Fitting a nanobody to a bacterial GIY-YIG domain-containing protein

How do you bind a surface that is charged and greasy at once? Our target, a bacterial GIY-YIG domain-containing protein, presents helices and loops where arginines lie among aromatic rings and methionine. A binder has to cover the nonpolar groups without stripping water from charges it cannot compensate.

Here is the target: MRINARKAAVAAYKERKVATGIYALHCGPAGQSWVGFAPDLSTIQNRLWFMLRAGGHRHAGLQRAWTAHGADSFRFEALEAVEEDVANVRDRVLKERRAHWSAKLGAEEI

And here is the starting nanobody: EVQLVESGGRLVRTGGSLRLSCAASGLTFDDDISSWFRQAPGKEREVVADIDGAINDPWHADFVKGRFTISRDNAKNTVYLQMNSLKPEDTAVYYCARIVYEGGEYTGHWGQGTQVTVSS

The predicted pose of the binder on its target:
């Protein structure tokens, strides 16, 4: 039964609907924010936290802020879901919406 | 329990090629986020490449772009790093890291590392 439950959990995970969209990270003590996009907003925070704890995030400014202030100083925020199934259109919309939110929040793009 | 085992690291000449593997066991799902990191002696660990297996979204750091390629074989639950045109500065221990969904939450795991040495 455990193997069947595991298979059912895998199947349910694969059938779940994902929210593609724009997110922000905020570091209050640094007065800084960053805006990115992700194909799956439900997983991106875990990925970011894992990478930042490992010291290997691709954005140096974000990594420095994390190292200086720690995880407890950061807040994740999902900003906007993007509903577009055509991949090349979705990529363009994601870049445009990321730029929009980055400008609105005075944040760096990531 | 999820366990990651890197392999494929060895001594190669400048200009050579290697393929690193990261085999996982104990995974519940195919949809995970996989990364390769490296750490050279006396240097900070740095991310080399990552891939979101759910949407096949590979990314490579600028310093390896065009030379290294991350890929994933879901049937074997294995992530690869194809390393071409190797340089002495690529000498490092290479680590695989994976963010997996299990038990209703995402968790992150590290492998033990595999040594790559590139001689002049």
């Amino acid at each position: 039964m455990r193997i069947n439950a595991r298979k059912a959990a895998v199947a349910a995970y694969k059938e779940r609907k994902v929210a593609t969209g724009i997110y922000a990270l905020h570091c209050g003590p640094a007065g800084q924010s960053w805006v990115g996009f992700a194909p799956d907003l439900s997983t991106i925070q875990n990925r970011l936290w894992f990478m930042l704890r490992a010291g290997g995030h691709r954005h140096a400014g974000l990594q420095r802020a994390w190292t200086a202030h720690g995880a407890d100083s950061f807040r994740f925020e999902a900003l906007e879901a993007v509903e577009e199934d055509v991949a090349n259109v979705r990529d363009r919309v994601l870049k445009e919406r990321r730029a929009h939110w980055s400008a609105k929040l005075g944040a760096e793009e990531i | 329990e999820v366990q990651l085992v890197e392999s494929g690291g060895r001594l190669v000449r400048t200009g050579g090629s290697l393929r690193l593997s990261c085999a996982a066991s104990g995974l519940t799902f195919d949809d995970d986020i996989s990364s390769w990191f490296r750490q050279a002696p006396g240097k900070e660990r740095e991310v080399v490449a990552d891939i979101d297996g759910a949407i096949n979204d590979p990314w490579h750091a600028d310093f390896v772009k065009g030379r290294f390629t991350i890929s994933r074989d879901n049937a074997k639950n294995t992530v690869y790093l194809q390393m071409n045109s190797l340089k002495p500065e690529d000498t490092a221990v290479y680590y695989c890291a994976r963010i997996v969904y299990e038990g209703g939450e995402y968790t992150g795991h590290w492998g033990q590392g595999t040594q790559v040495t590139v001689s002049s």

All the structures and binding outcomes that follow are computed, and none is measured. Numbering runs sequentially along each chain, without an antibody numbering scheme.

At the outset, the binder's Ile33, Ile99 and Tyr106 rest against the target's helical residues Arg47, Phe50 and Asn46, respectively. Binder framework residues Phe37 and Val47 cover Gly56 in a target loop, whose Arg58 pairs with binder Asp50 and lies against binder Trp59. Each step edits the binder and is compared with the baseline, the best design so far.

Step 1 combines Phe29Pro in CDR1 with Tyr106Arg in CDR3, and predicted affinity is lower. Phe29 had no stable partner, while Tyr106 lay against target Asn46. The variant cannot be placed reliably. Proline may distort the loop, or arginine may be unwelcome on this positive surface.

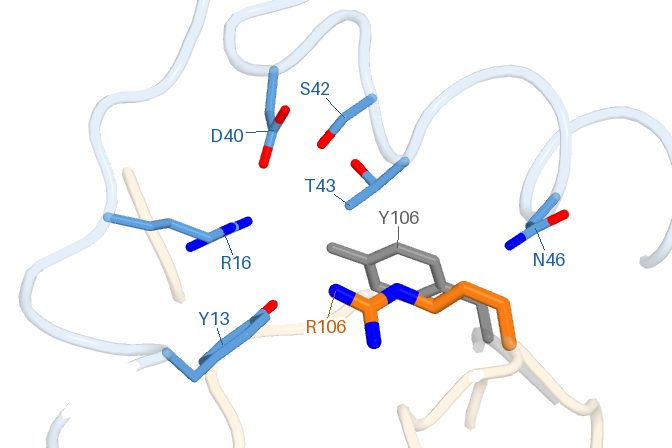
Tyr106Arg is overlaid on the earlier pose, with the old side chain gray, the new one orange, and target residues including Arg16, Thr43 and Asn46 blue. Here and below, any dashes link polar atoms that lie close in one sampled model; the text follows the consensus of the predictions, so the two can differ.

Step 2, Asp50Lys in CDR2, is predicted to diminish binding. The aspartate formed a salt bridge with target Arg58, and with lysine no convincing pose emerges. Replacing an attraction with two like charges is the likely cause.

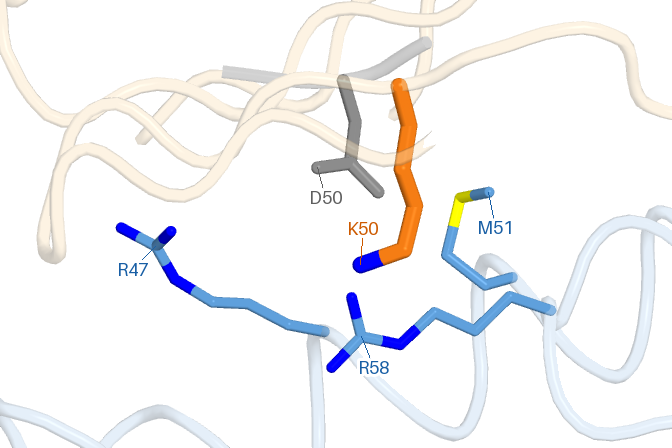
Asp50Lys is shown with target Arg47, Met51 and Arg58.

With Ile33Gln in CDR1 and Trp59Glu in CDR2, step 3 weakens the modelled interaction. The old side chains leaned on target Arg47 and Arg58, and the new arrangement is uncertain. Both edits remove nonpolar surface, which may matter because arginine offers packing as well as charge.

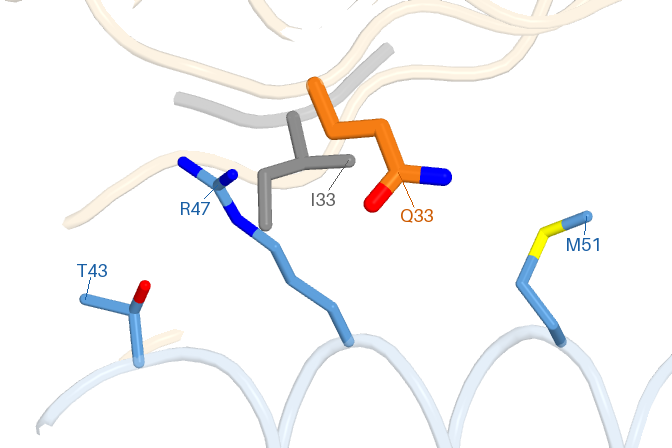
Ile33Gln appears beside target Thr43, Arg47 and Met51.

Step 4 makes Ser35Met in CDR1, and predicted affinity is about the same. Serine grazed target Met51, whereas methionine reaches target Gly56. The binder already covers that glycine, so perhaps there is little to gain. The baseline stays.

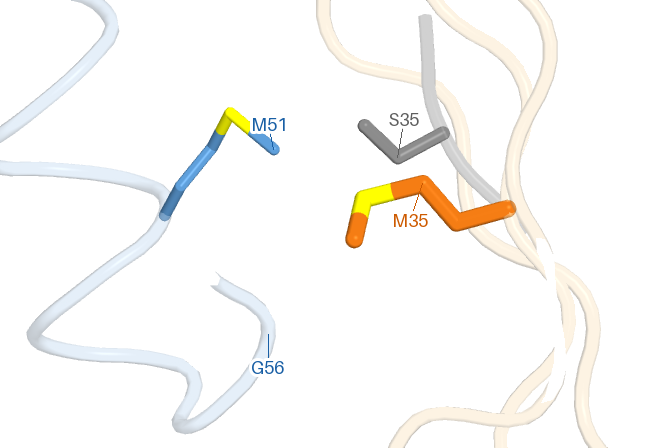
Ser35Met is drawn with target Met51 and Gly56.

Asp31Tyr, in CDR1, is step 5, and it leaves predicted binding essentially unchanged. The aspartate had no lasting contact, while tyrosine lies against target Tyr13 and Lys14. The added contact brings no evident benefit, and the edit is dropped.

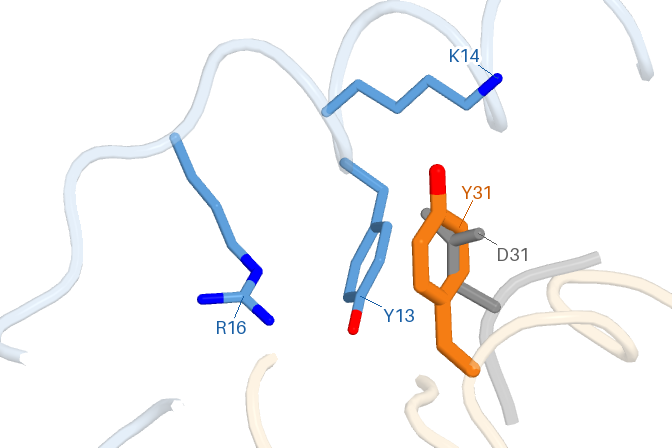
Asp31Tyr is shown near target Tyr13, Lys14 and Arg16.

In step 6, Phe29Ile, the modelled interaction holds level. Isoleucine meets target Tyr13 where phenylalanine had no regular partner, but that is not enough to replace the baseline.

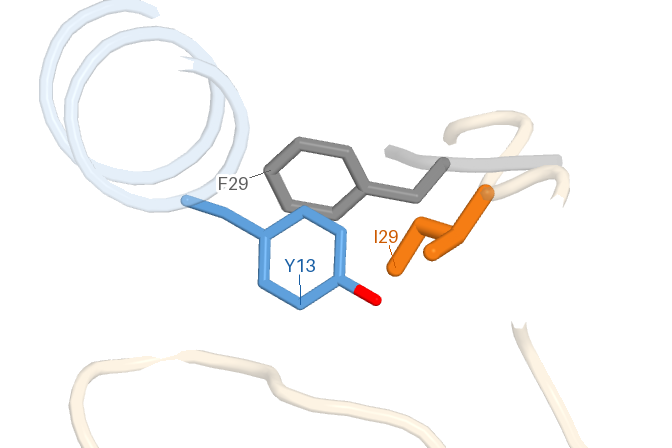
Phe29Ile appears with target Tyr13, the old binder overlaid on the new pose.

Step 7 pairs Phe29Met with Trp59Glu and lowers predicted affinity. No dependable pose remains. Of the two original residues, only Trp59 had a steady contact, on target Arg58. Both variants carrying Trp59Glu fare worse, suggesting that the ring is useful, though the edit is not tested alone.

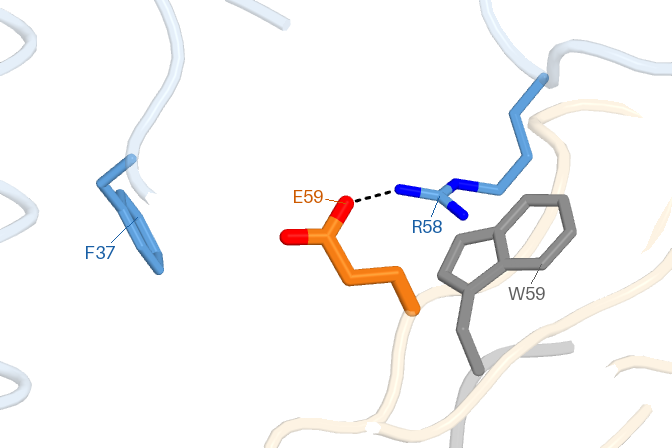
Trp59Glu is drawn with target Phe37 and Arg58.

Step 8 brings Ala97Glu and Ile99Gln into CDR3, and the modelled interaction gets weaker. Ala97 had no consistent contact, Ile99 sat against target Phe50, and the variant's placement is unclear. Glutamine may suit that ring poorly, or the new charge may disturb the loop's base.

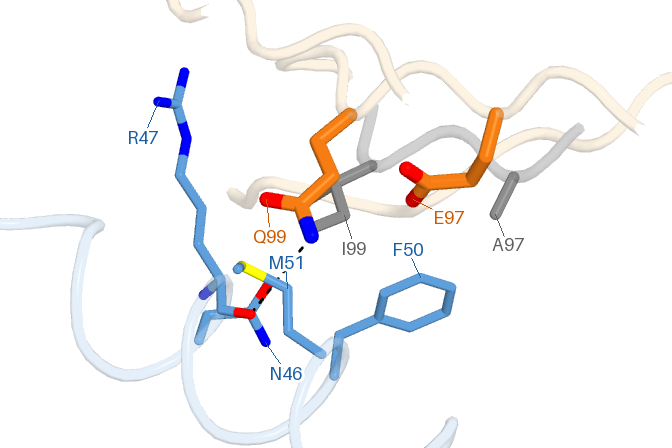
Ala97Glu and Ile99Gln are shown with target Asn46, Arg47, Phe50 and Met51.

Step 9, Ile55Phe with Pro58Thr in CDR2, is predicted to boost binding. Neither old residue held a steady contact. Now phenylalanine lies across target Phe37, Ala38 and Pro39, and threonine brushes target Arg58. Covering that nonpolar patch could help, as could freeing the backbone from proline, and this step cannot separate the two. Both edits enter the baseline.

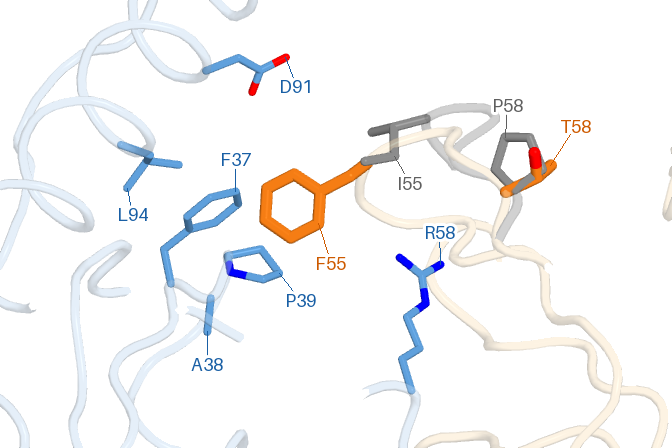
Ile55Phe and Pro58Thr appear with target Phe37, Ala38, Pro39 and Arg58, the old binder overlaid on the new pose.

Step 10 makes Leu27Val in CDR1 together with Asp50Ser, and predicted affinity is far lower. Leu27 only skimmed target Arg6, but Asp50 both packed and paired with target Arg58. The variant has no trustworthy pose. Given step 2, the missing negative charge is the stronger suspect.

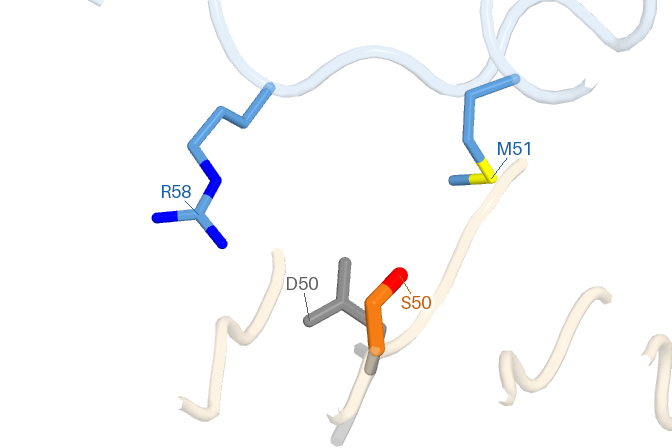
Asp50Ser is shown beside target Met51 and Arg58.

In step 11, Asp50Trp and the CDR3 edit Tyr101His diminish predicted binding. Tryptophan trades the salt bridge to target Arg58 for contact with target Met51 and a hydrogen bond to the target's Gly56 backbone. Histidine keeps the tyrosine's contact with target Tyr13 but loses Thr43. Elsewhere, binder Phe29 and Asp31 engage target Tyr13, while binder Phe55 leaves target Phe37. Apparently the gains do not repay the losses.

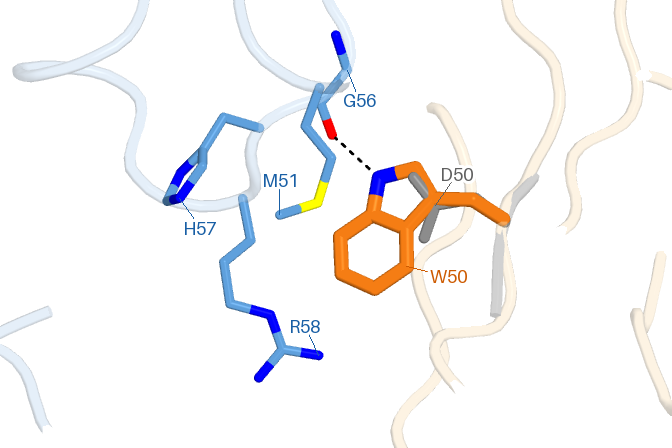
Asp50Trp appears with target Met51, Gly56, His57 and Arg58, the old binder overlaid on the new pose.

Step 12 is Tyr101Ile, and predicted affinity hardly moves. Isoleucine still touches target Tyr13, though no longer Thr43, and binder Tyr106 loses its backbone hydrogen bond to target Asn46. A ring at position 101 seems dispensable here, but the baseline keeps its tyrosine.

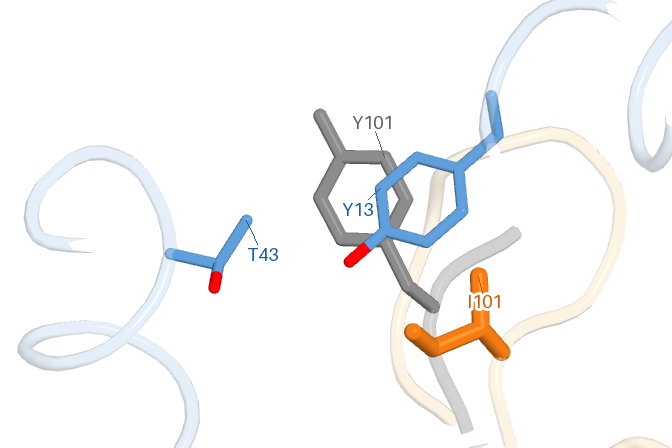
Tyr101Ile is drawn with target Tyr13 and Thr43.

Tyr101Phe and Gly108Asn, both in CDR3, make up step 13, and the modelled interaction gets much weaker. Tyr101 lay against target Tyr13 and Thr43, and Gly108 just reached target Phe50; the new contacts cannot be read with confidence. Since position 101 tolerates isoleucine, crowding or backbone strain at 108 is plausible, though unproven.

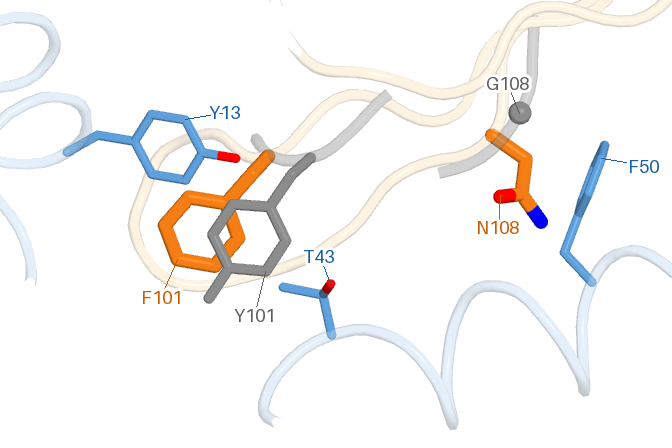
Tyr101Phe and Gly108Asn are shown with target Tyr13, Thr43 and Phe50.

Step 14 combines Ile33Leu with Tyr106Trp, and predicted affinity is higher. Binder position 33 moves from target Arg47 to Met51, a natural nonpolar partner for leucine. Tryptophan retains the packing on target Arg47 and the backbone hydrogen bond to Asn46, and exchanges packing on Asn46 for packing and a hydrogen bond at target Thr43. An indole suits that role, offering a broad face and a hydrogen bond donor.

Meanwhile binder Tyr101 gives up target Thr43, binder Phe29 settles against target Tyr13, and binder Asp31 gains a hydrogen bond to that tyrosine and a salt bridge to target Arg16. The credit belongs to the pair of edits, and both carry forward.

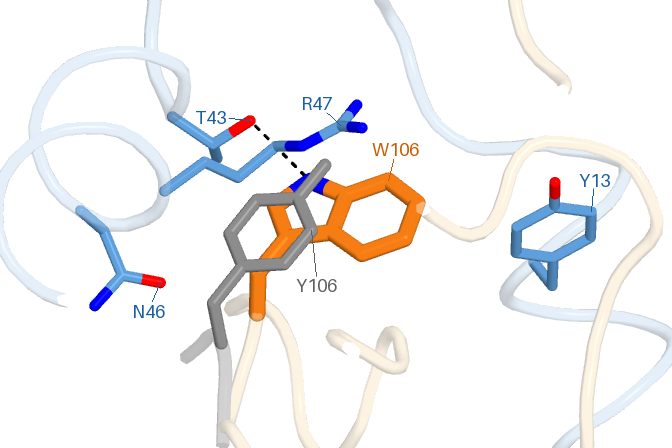
Tyr106Trp appears among target Tyr13, Thr43, Asn46 and Arg47.

Step 15, Phe55Ile, restores the original residue, and the modelled interaction gets stronger. Phenylalanine covered target Phe37, Ala38, Pro39 and Leu94, of which isoleucine keeps only Phe37. Binder Leu27 gains contact with target Arg6, and binder Asp31 a backbone hydrogen bond to target Arg47. However, binder Phe37, Ile99 and Trp110 lose contact with target Met51, Arg47 and Phe50, respectively. These contacts do not clearly explain the gain; perhaps the smaller residue lets the binder seat better. This becomes the baseline.

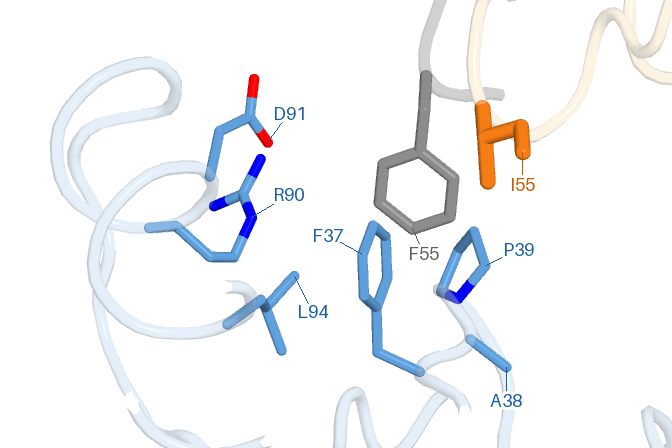
Phe55Ile is drawn with target Phe37, Ala38, Pro39 and Leu94.

Step 16, Phe29Ile with the CDR2 edit Asp52Glu, is predicted to diminish binding sharply. Position 29 still meets target Tyr13, and position 52 still pairs with target Arg47, but the pose moves. Binder Leu33 and Trp106 gain packing, while binder Leu27 leaves target Arg6, binder Tyr101 leaves target Arg16, and binder Asp31 loses its backbone bond to target Arg47. Either edit could be responsible.

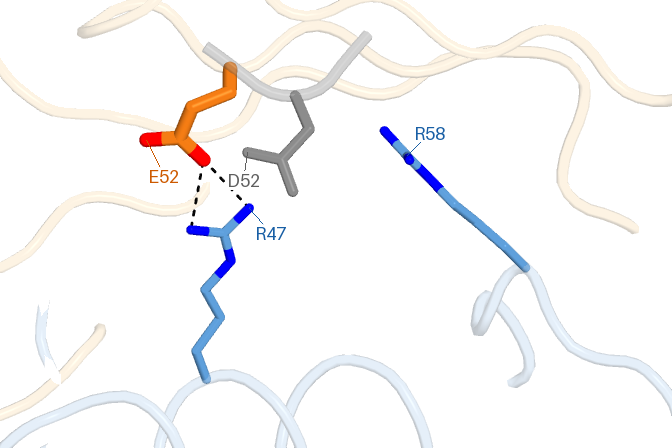
Asp52Glu is shown with target Arg47 and Arg58.

Step 17 takes Phe29Ile alone, and predicted affinity is much lower. Isoleucine keeps target Tyr13 and adds Val10, while binder Trp106 loses its backbone hydrogen bond to target Asn46. Recall that this edit is neutral in step 6, where Phe29 has no steady partner. Once the ring rests on target Tyr13, its flat shape seems to matter, so the same edit can have a different cost in a different design.

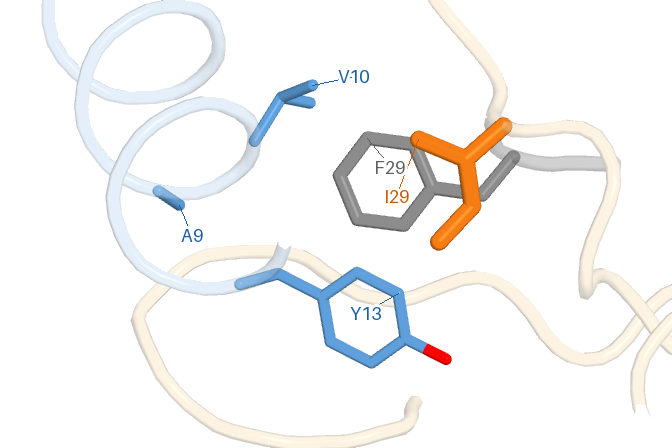
Phe29Ile appears beside target Ala9, Val10 and Tyr13.

In step 18, Phe29Ile comes with Gly103Asp in CDR3, and the modelled interaction is far weaker. Isoleucine again touches target Val10 and Tyr13, and position 103 has no stable contact before or after. Binder Leu27 gains contacts at target Arg6 and Lys7, while binder Tyr101 loses target Arg16. Phe29Ile could account for the drop by itself.

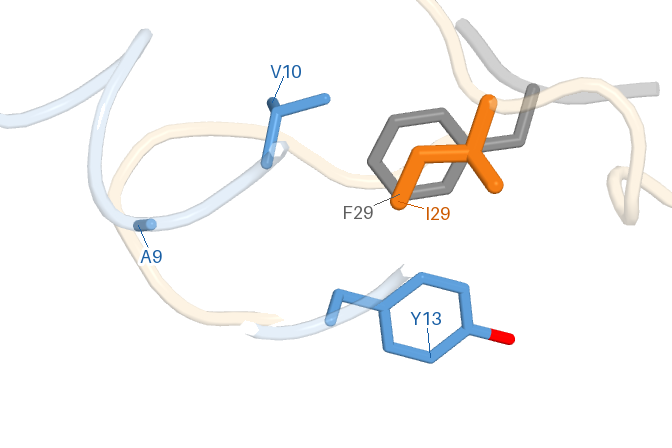
Phe29Ile is drawn in this variant with target Ala9, Val10 and Tyr13.

Step 19 pairs Asp52Glu with Ala54Gly in CDR2, and predicted binding falls steeply. The salt bridge to target Arg47 survives, but glycine loses alanine's contact with target Pro39. Binder Asp50 gains packing on target Arg58. As in step 16, binder Asp31 loses its backbone bond to target Arg47, and binder Tyr101 leaves target Arg16. The longer acid may push the partners out of register, although it is never tested alone.

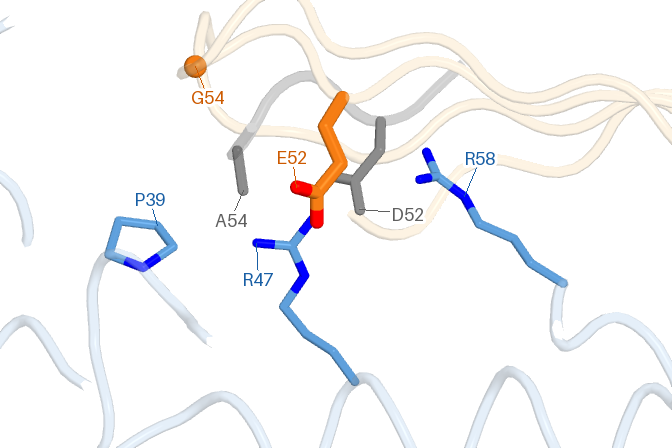
Asp52Glu and Ala54Gly are shown with target Pro39, Arg47 and Arg58.

The best design overall is the one from step 15, which differs from the start by Ile33Leu, Pro58Thr and Tyr106Trp. Its predicted binding is far stronger than the starting design's, and its interface is modelled with moderate confidence.

Here is its sequence: EVQLVESGGRLVRTGGSLRLSCAASGLTFDDDLSSWFRQAPGKEREVVADIDGAINDTWHADFVKGRFTISRDNAKNTVYLQMNSLKPEDTAVYYCARIVYEGGEWTGHWGQGTQVTVSS

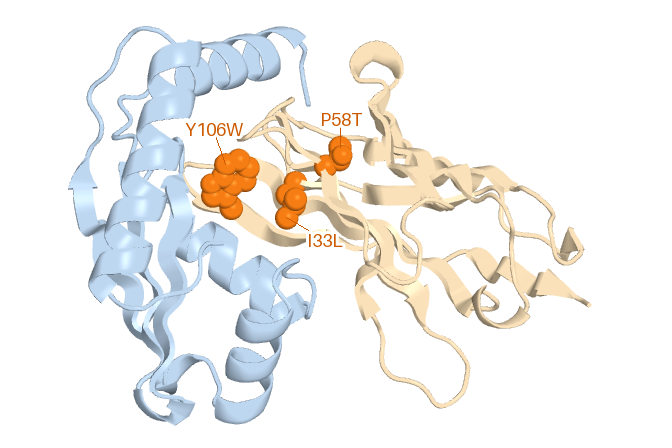
The whole final complex has the target in pale blue and the binder in pale orange, with the side chains from Ile33Leu, Pro58Thr and Tyr106Trp as orange spheres.

So what does this target want? The predictions favor short acidic side chains facing its arginines: binder Asp50 and Asp57 at target Arg58, and binder Asp52 at target Arg47, with binder Asp31 hydrogen bonding to target Tyr13 and Arg47. They favor aromatic faces alongside, with binder Phe29 on target Tyr13, binder Trp59 on target Arg58, and binder Trp106 on target Thr43 and Arg47. Aliphatic residues complete the fit, as binder Leu33, Ile55 and Ile99 meet target Met51, Phe37 and Phe50.

Single edits argue against a positive charge at binder position 50 and, in the developed interface, against isoleucine at 29 or phenylalanine at 55. Paired edits caution, less directly, against removing the acid at 50, lengthening it at 52, making 59 or 99 polar, or enlarging the glycine at 108. What the predictions favor is matched charge and shape, and extra contact alone does not ensure either.